# Reshaping a minibinder against an SH2 domain-containing protein

Our starting design is a three-helix minibinder of 89 residues. It lays its second helix across the target, an SH2 domain-containing protein from Adineta ricciae, with support from the helices on either side.

The target: MALYVTQNERDSTQLTVNPWFVGTCSNRHDAGRILESCRTIENGNFLVRKSENSDTQYAITLWFDKQVTHVRINQVDGKQYQLEYNSNANLSVPVFPTIEGLIKFYTEHEMKLTGHCQGFVKLKFNPNLFKD

The starting binder: SKEKELKKLLKKIKKPIKIILKTIKKIKKKKEITLSDWATLRDNLFILRTRVLEMKDKFPNSKLLKKVRKARRAVRKLAYPLMDMANPD

Computed backbone of the complex, before any changes:
Amino acid sequence: MALYVTQNERDSTQLTVNPWFVGTCSNRHDAGRILESCRTIENGNFLVRKSENSDTQYAITLWFDKQVTHVRINQVDGKQYQLEYNSNANLSVPVFPTIEGLIKFYTEHEMKLTGHCQGFVKLKFNPNLFKD
Amino acid sequence: SKEKELKKLLKKIKKPIKIILKTIKKIKKKKEITLSDWATLRDNLFILRTRVLEMKDKFPNSKLLKKVRKARRAVRKLAYPLMDMANPD
Repeated sequence: MALYVTQNERDSTQLTVNPWFVGTCSNRHDAGRILESCRTIENGNFLVRKSENSDTQYAITLWFDKQVTHVRINQVDGKQYQLEYNSNANLSVPVFPTIEGLIKFYTEHEMKLTGHCQGFVKLKFNPNLFKD
Repeated sequence: SKEKELKKLLKKIKKPIKIILKTIKKIKKKKEITLSDWATLRDNLFILRTRVLEMKDKFPNSKLLKKVRKARRAVRKLAYPLMDMANPD
């Protein structure tokens, strides 16, 4: 039995190959239920979902400081992505050609949280979010 | 009514179970798991988990909740070994 993803399919930019992406989720409360139900939850544990807002395509739902928080991913120039911050954040926000590259960057560099939850956190994938 | 809402939710739970089982059967028959198969299993396992968590939240006292959780564990046990073999790094 040949149980593997072909090289051509793995080289695609399809978001669905990423274990942290939930293409069928666009509801922030459903995403929050997943995080809240995880026994091994830690700061920075996250998933990526579709946004409820038609002006943004995706959102990060993550755990920080004992609660669920959400950060939208905006598409800029029709092909690039960056985190959404309020205009008053006074941040130089990096832009990425792919959501995968954006996520990888924020697993390696602190993401600033400016909304209801404030602080700094690196994204950290927890496969138990989906296995529980 | 709450009875109608629960019945609707049970339909939303049964659908991804059927899709997961159909997809597993397809993978085993062709002896190959494609990216599309992997994504179908992943997406429907998430739908299933989300709807079961919704049932737990909205209908915690339903006698059916235990059966639904058991059904989810069964399909998860079949699906994850196949997905882990495909390991899309």

Every structure here is a prediction, and every verdict on binding is computed from those structures, with nothing measured.

Let's walk along the binder. At one end, I33, L35 and W38 meet the target's N-terminal stretch, including L3, E9 and V17. In the middle, F46 nestles against the target's V22, C25, I34 and F130, while R51 forms a salt bridge with its D30. From the third helix, R72, R76 and Y80 hydrogen-bond to the backbone of the target's tail, F130 to D132.

Mutations are always in the binder. Each step builds on the best design so far, which we'll call the reference, and is judged against it.

## D84E

Introduce D84E and what you get is no shift in predicted binding. The aspartate, on the third helix, only grazes the target's K131. Glutamate keeps the charge and reaches further, yet finds no lasting partner. We stay with the starting design.

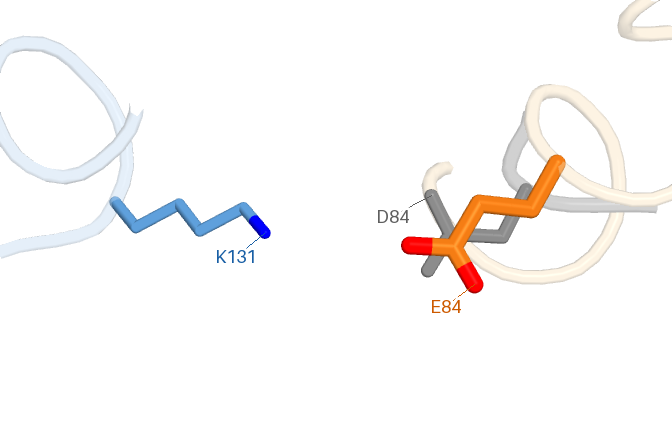
D84E beside the target's K131, with the old side chain in gray, the new one in orange and target residues in blue. Here and below, any dashes link polar atoms that lie close in one sampled model; the discussion ignores those that don't recur across predictions.

## I27V

Predicted binding with I27V holds. This first-helix isoleucine just brushes the target's L3, and valine, a carbon smaller, loses steady touch. So faint a contact seems to matter little, and the reference stands.

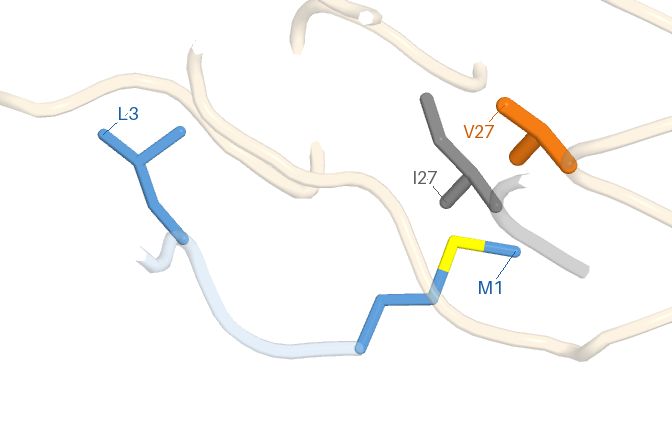
I27V with the target's M1 and L3.

## R49A

In this model, R49A appears to leave the binder no better or worse at binding the target. That may surprise you, because this second-helix arginine looks busy: it lies against the target's I34 and D132 and hydrogen-bonds to S37 and the backbone of L129. Alanine retains only a light touch on I34.

Meanwhile the binder's W38, F46 and R76 pick up contacts with the target's P19, D30 and K131, respectively, which may compensate. We keep the arginine.

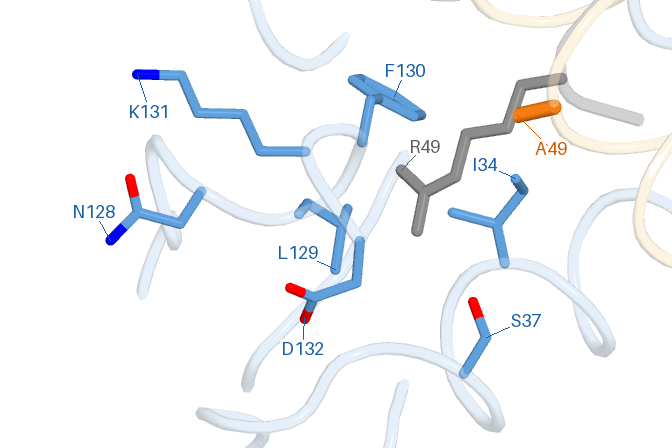
R49A among the target's I34, S37 and residues N128 to D132.

## R49M

Put methionine there instead, R49M, and again you get no shift in predicted binding. The hydrogen bonds go, and the flexible, nonpolar chain rests on the target's I34 and F130. Together with alanine, this suggests that the arginine's polar contacts are dispensable in the starting design. The reference is unchanged.

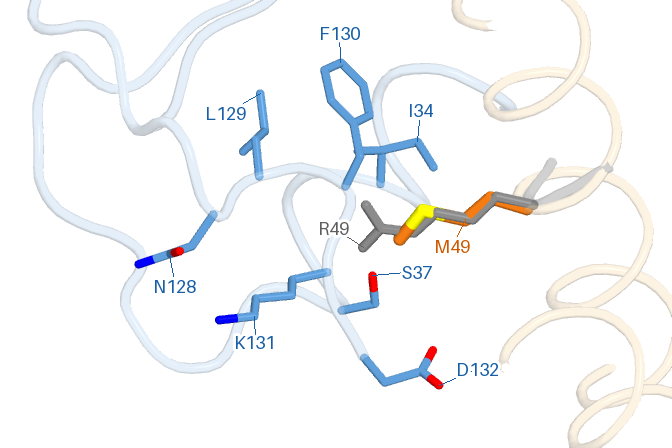
R49M with the target's I34, S37 and the tail around F130.

## W38V

With W38V, computed binding holds. Tryptophan, early in the second helix, leans on the target's V17, whereas the much smaller valine has no regular partner.

The binder also loses contacts from I33, L35 and F46. Further along, its E54 settles against the target's R33, although E54 and K58 each come near a like charge. The changes may roughly cancel, and we leave this mutation behind.

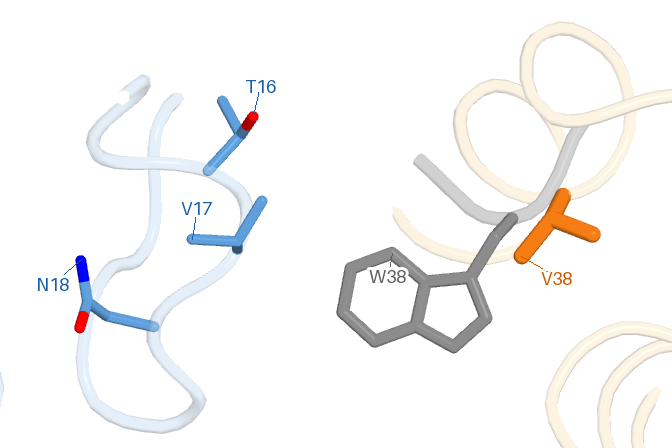
W38V next to the target's T16, V17 and N18.

## W38Y, R76F and M85K

In the model, W38Y, R76F and M85K together appear to make the binder better at binding the target. Tyrosine 38 gives up the tryptophan's contact with the target's V17 and merely skims T16. On the third helix, phenylalanine 76 trades hydrogen bonds to the backbone of K131 and D132 for packing against K131. Lysine 85 only grazes the L3 on which methionine rested.

Elsewhere, the binder's N87 gains a hydrogen bond to the target's V17 backbone, and Y80 loses its bond to F130. An aromatic ring can sit well against a lysine's carbon chain, but we cannot credit any one mutation. All three go into the new reference.

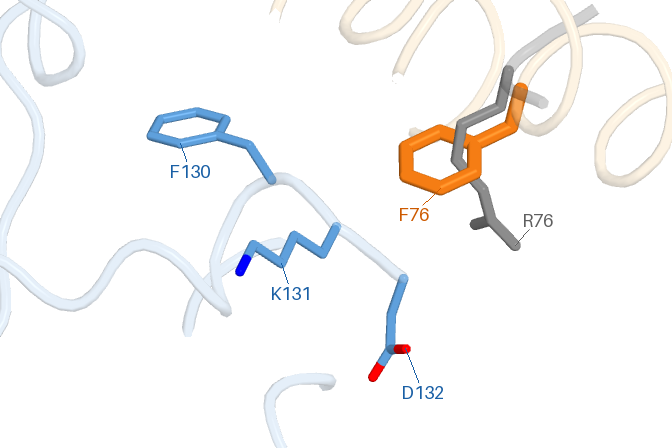
R76F against the target's F130, K131 and D132.

## L35Y and F46H

Introduce L35Y with F46H and you get a steep decline in predicted binding. In the reference, L35 is surrounded by the target's V5, E9, T13, T16 and V17, and F46 by V22, C25, D30, I34 and F130.

The mutant cannot be placed on the target with confidence, so we have no new contacts to read. Tyrosine may crowd the first site, and the more polar histidine may suit the greasy second site poorly. Either could be responsible, and we discard both.

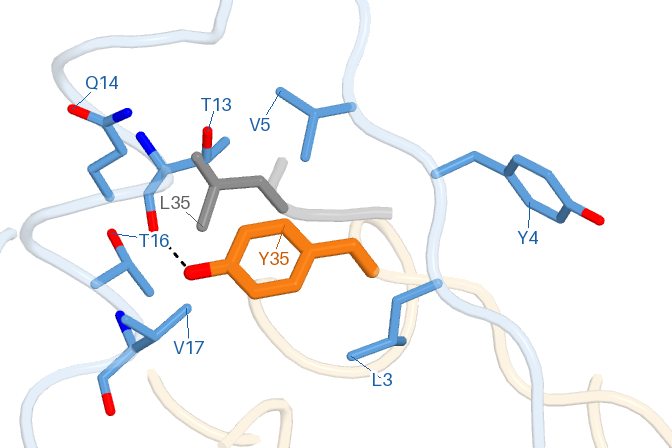
L35Y amid the target's N-terminal residues, including V5, T13, T16 and V17.

## E32K and R49F

Predicted binding with E32K and R49F worsens. The first reverses a charge in a binder loop that hardly reaches the target's L3. The second puts a rigid ring where arginine lies against I34 and D132, hydrogen-bonding to S37 and the D132 backbone.

The model finds no convincing arrangement for the complex. Since alanine and methionine were tolerated at 49, the ring's shape is a likelier problem than the lost bonds, though the charge reversal could also be to blame. Neither is kept.

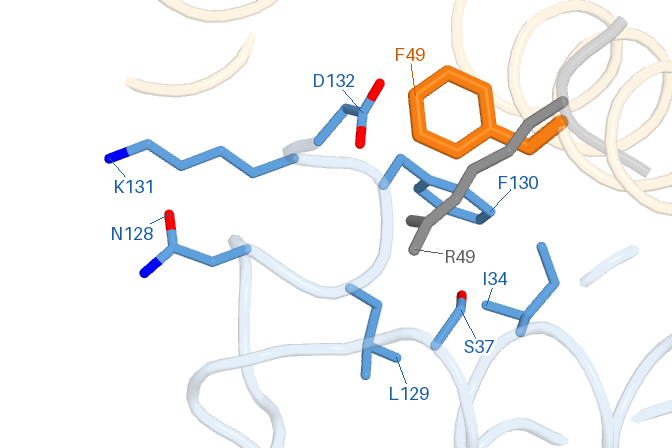
R49F with the target's I34, S37 and residues N128 to D132.

## R49H, R51Q and A86L

In this model, R49H, R51Q and A86L appear to leave the binder worse at binding the target. Histidine replaces the long arginine that reaches the target's I34, S37 and D132. Glutamine removes the charge that pairs with D30, and leucine adds bulk on the third helix, where alanine scarcely meets L3.

Again the placement is unreliable. Losing the salt bridge is a plausible cause, but the three effects cannot be separated, and the reference stays.

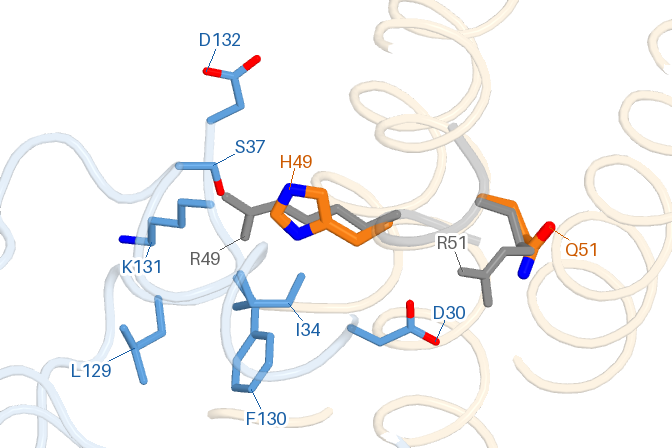
R49H and R51Q facing the target's D30, I34, S37 and residues L129 to D132.

## D89Q

Introduce D89Q and what you get is an improvement in predicted binding. We are at the binder's very last residue, where aspartate has no consistent partner. Glutamine, longer and neutral, comes to rest on the target's P19, and presumably suits that nonpolar ring better than a charged group does.

The gain comes even though the binder's I33 loses contact with L3, and L35 with E9 and T13. This becomes our reference.

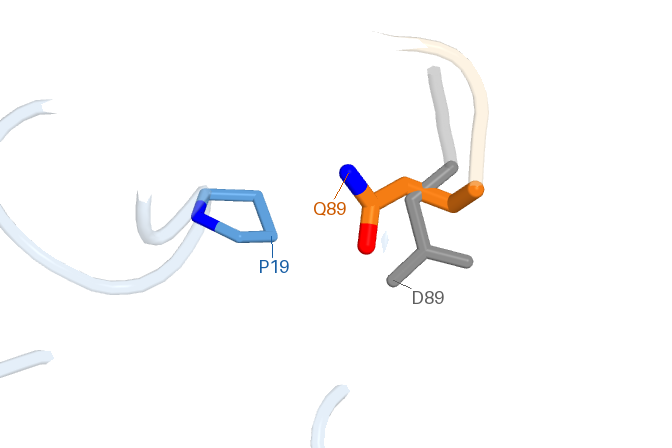
D89Q beside the target's P19.

## T50I

Computed binding with T50I worsens. Threonine, midway along the second helix, touches the target's D30 and I34, and so does isoleucine.

The differences lie around it. The binder's R49 and R72 gain contacts with the target's F130, while E54 comes away from R33 and Y80 from K131. Perhaps the extra bulk nudges the binder out of position, though the contacts don't settle that. Threonine stays.

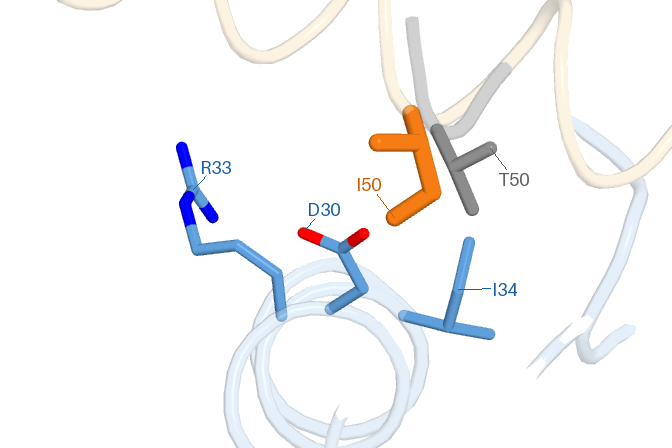
T50I with the target's D30, R33 and I34.

## T50V

In the model, T50V appears to make the binder neither better nor worse at binding the target. Valine is close to threonine in size and keeps the same neighbors, the target's D30 and I34. So the hydroxyl seems expendable, and isoleucine's trouble was more likely its size. The reference doesn't change.

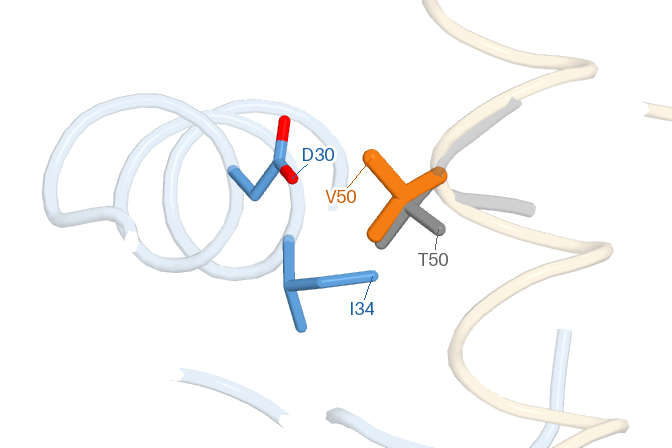
T50V next to the target's D30 and I34.

## R51M

Make the mutation R51M and you get a large decline in predicted binding. Arginine forms the salt bridge with the target's D30, despite sitting near the positive R33. Methionine has no charge to offer and makes no lasting contact.

The binder's E54 and Y80 also lose their partners, while I33, L35 and R49 gain some. The charge pair probably helps hold this design in position, which would fit the earlier decline involving R51Q. We keep the arginine.

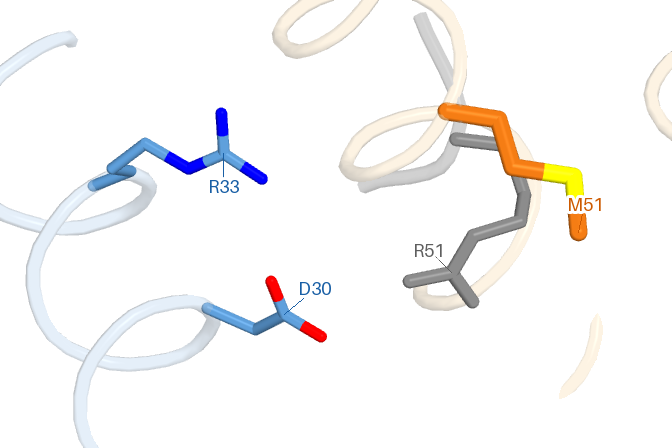
R51M opposite the target's D30 and R33.

## R72H

Predicted binding with R72H improves. This third-helix arginine now only skims the target's K131 and D132. The compact histidine hydrogen-bonds to the backbone of F130 and lies against D132. Nearby, the binder's L45 and R49 close in on F130, and R49 forms a salt bridge with D132.

Notice the price: R49 lets go of S37, T50 leaves I34, and the bridge from R51 to D30 disappears. A closer grip on the tail apparently outweighs all that, so the bridge is not essential in every design. We carry H72 forward.

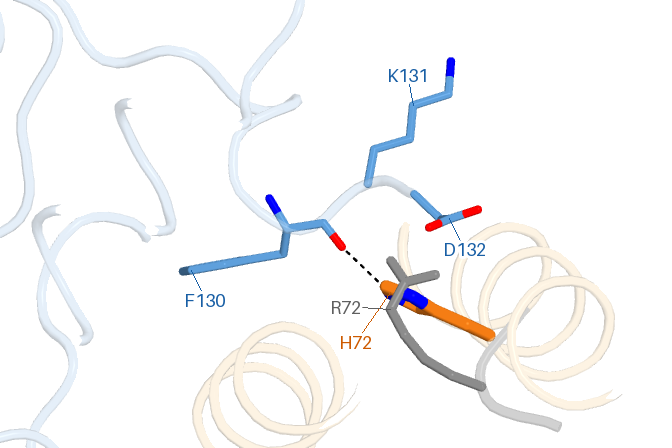
R72H with the target's F130, K131 and D132.

## R49W, L53N and F76Y

In this model, R49W, L53N and F76Y appear to leave the binder far worse at binding the target. Tryptophan displaces an arginine that now meets the target's I34, F130 and K131 and pairs with D132. Asparagine puts a polar group where leucine covers R33, I34 and S37. Tyrosine adds a hydroxyl to the ring lying on F130 and K131.

No trustworthy complex emerges. Crowding, a lost charge pair or lost nonpolar contact could each contribute, and we take none of the three.

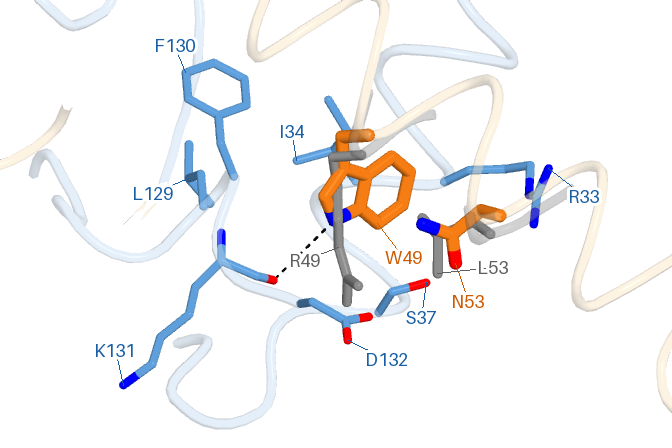
R49W and L53N near the target's R33, I34, S37 and residues L129 to D132.

## K31E and L35V

Introduce K31E with L35V and what you get is better predicted binding. Loop residue 31 stays at the fringe, grazing the target's M1 and A2 where it had grazed A2 and L3. At 35, leucine was touching only V17, whereas the smaller valine reaches V5, E9 and V17.

The binder's Y38 also gains contact with the target's N18, and M83 with P19. Valine may let this end seat more closely, although the charge reversal could contribute too. Both are kept.

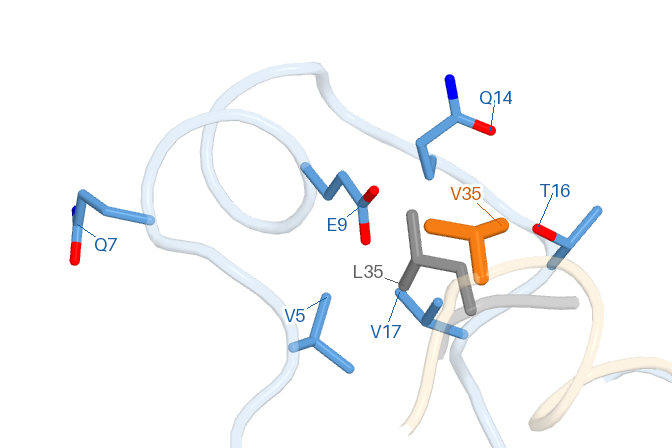
L35V among the target's N-terminal residues, including V5, E9 and V17.

## What this target wants

That brings us to the best design overall, which carries K31E, L35V, W38Y, R72H, R76F, M85K and D89Q. Its predicted binding is far better than at the start, and the interface is modelled with confidence.

The final binder: SKEKELKKLLKKIKKPIKIILKTIKKIKKKEEITVSDYATLRDNLFILRTRVLEMKDKFPNSKLLKKVRKAHRAVFKLAYPLMDKANPQ

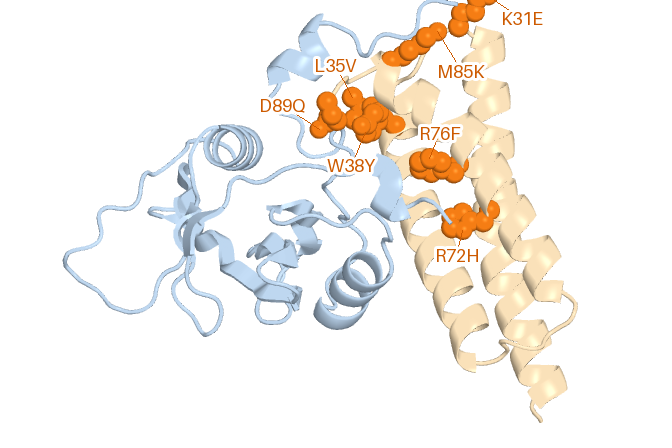
The final complex, with the target in pale blue, the binder in pale orange and side chains that differ from the start as orange spheres.

The predictions favor a nonpolar center, with the binder's F46 against the target's V22, C25, I34 and F130, and L53 beside I34. Polar replacements at these positions accompanied large declines, though never as lone mutations.

Along the target's tail, they favor histidine at binder position 72 for a backbone hydrogen bond, with F76 lying on F130 and K131. The binder's R49, R69 and R73 pair with the target's D132, and its D57 pairs with R33.

Toward the target's N-terminus, the favored design has a compact valine at 35 and tyrosine at 38 against V17. The binder's R42 and N87 hydrogen-bond to the target's backbone in this region, while M83 and a neutral Q89 rest on P19.

Finally, the predictions argue against going larger than threonine or valine at 50. They also favor keeping arginine at 51, even though its salt bridge is absent from the final model. And be wary of rings at 49 or tyrosine at 35: every design carrying one is predicted to bind less well, although each had other mutations that may share the blame.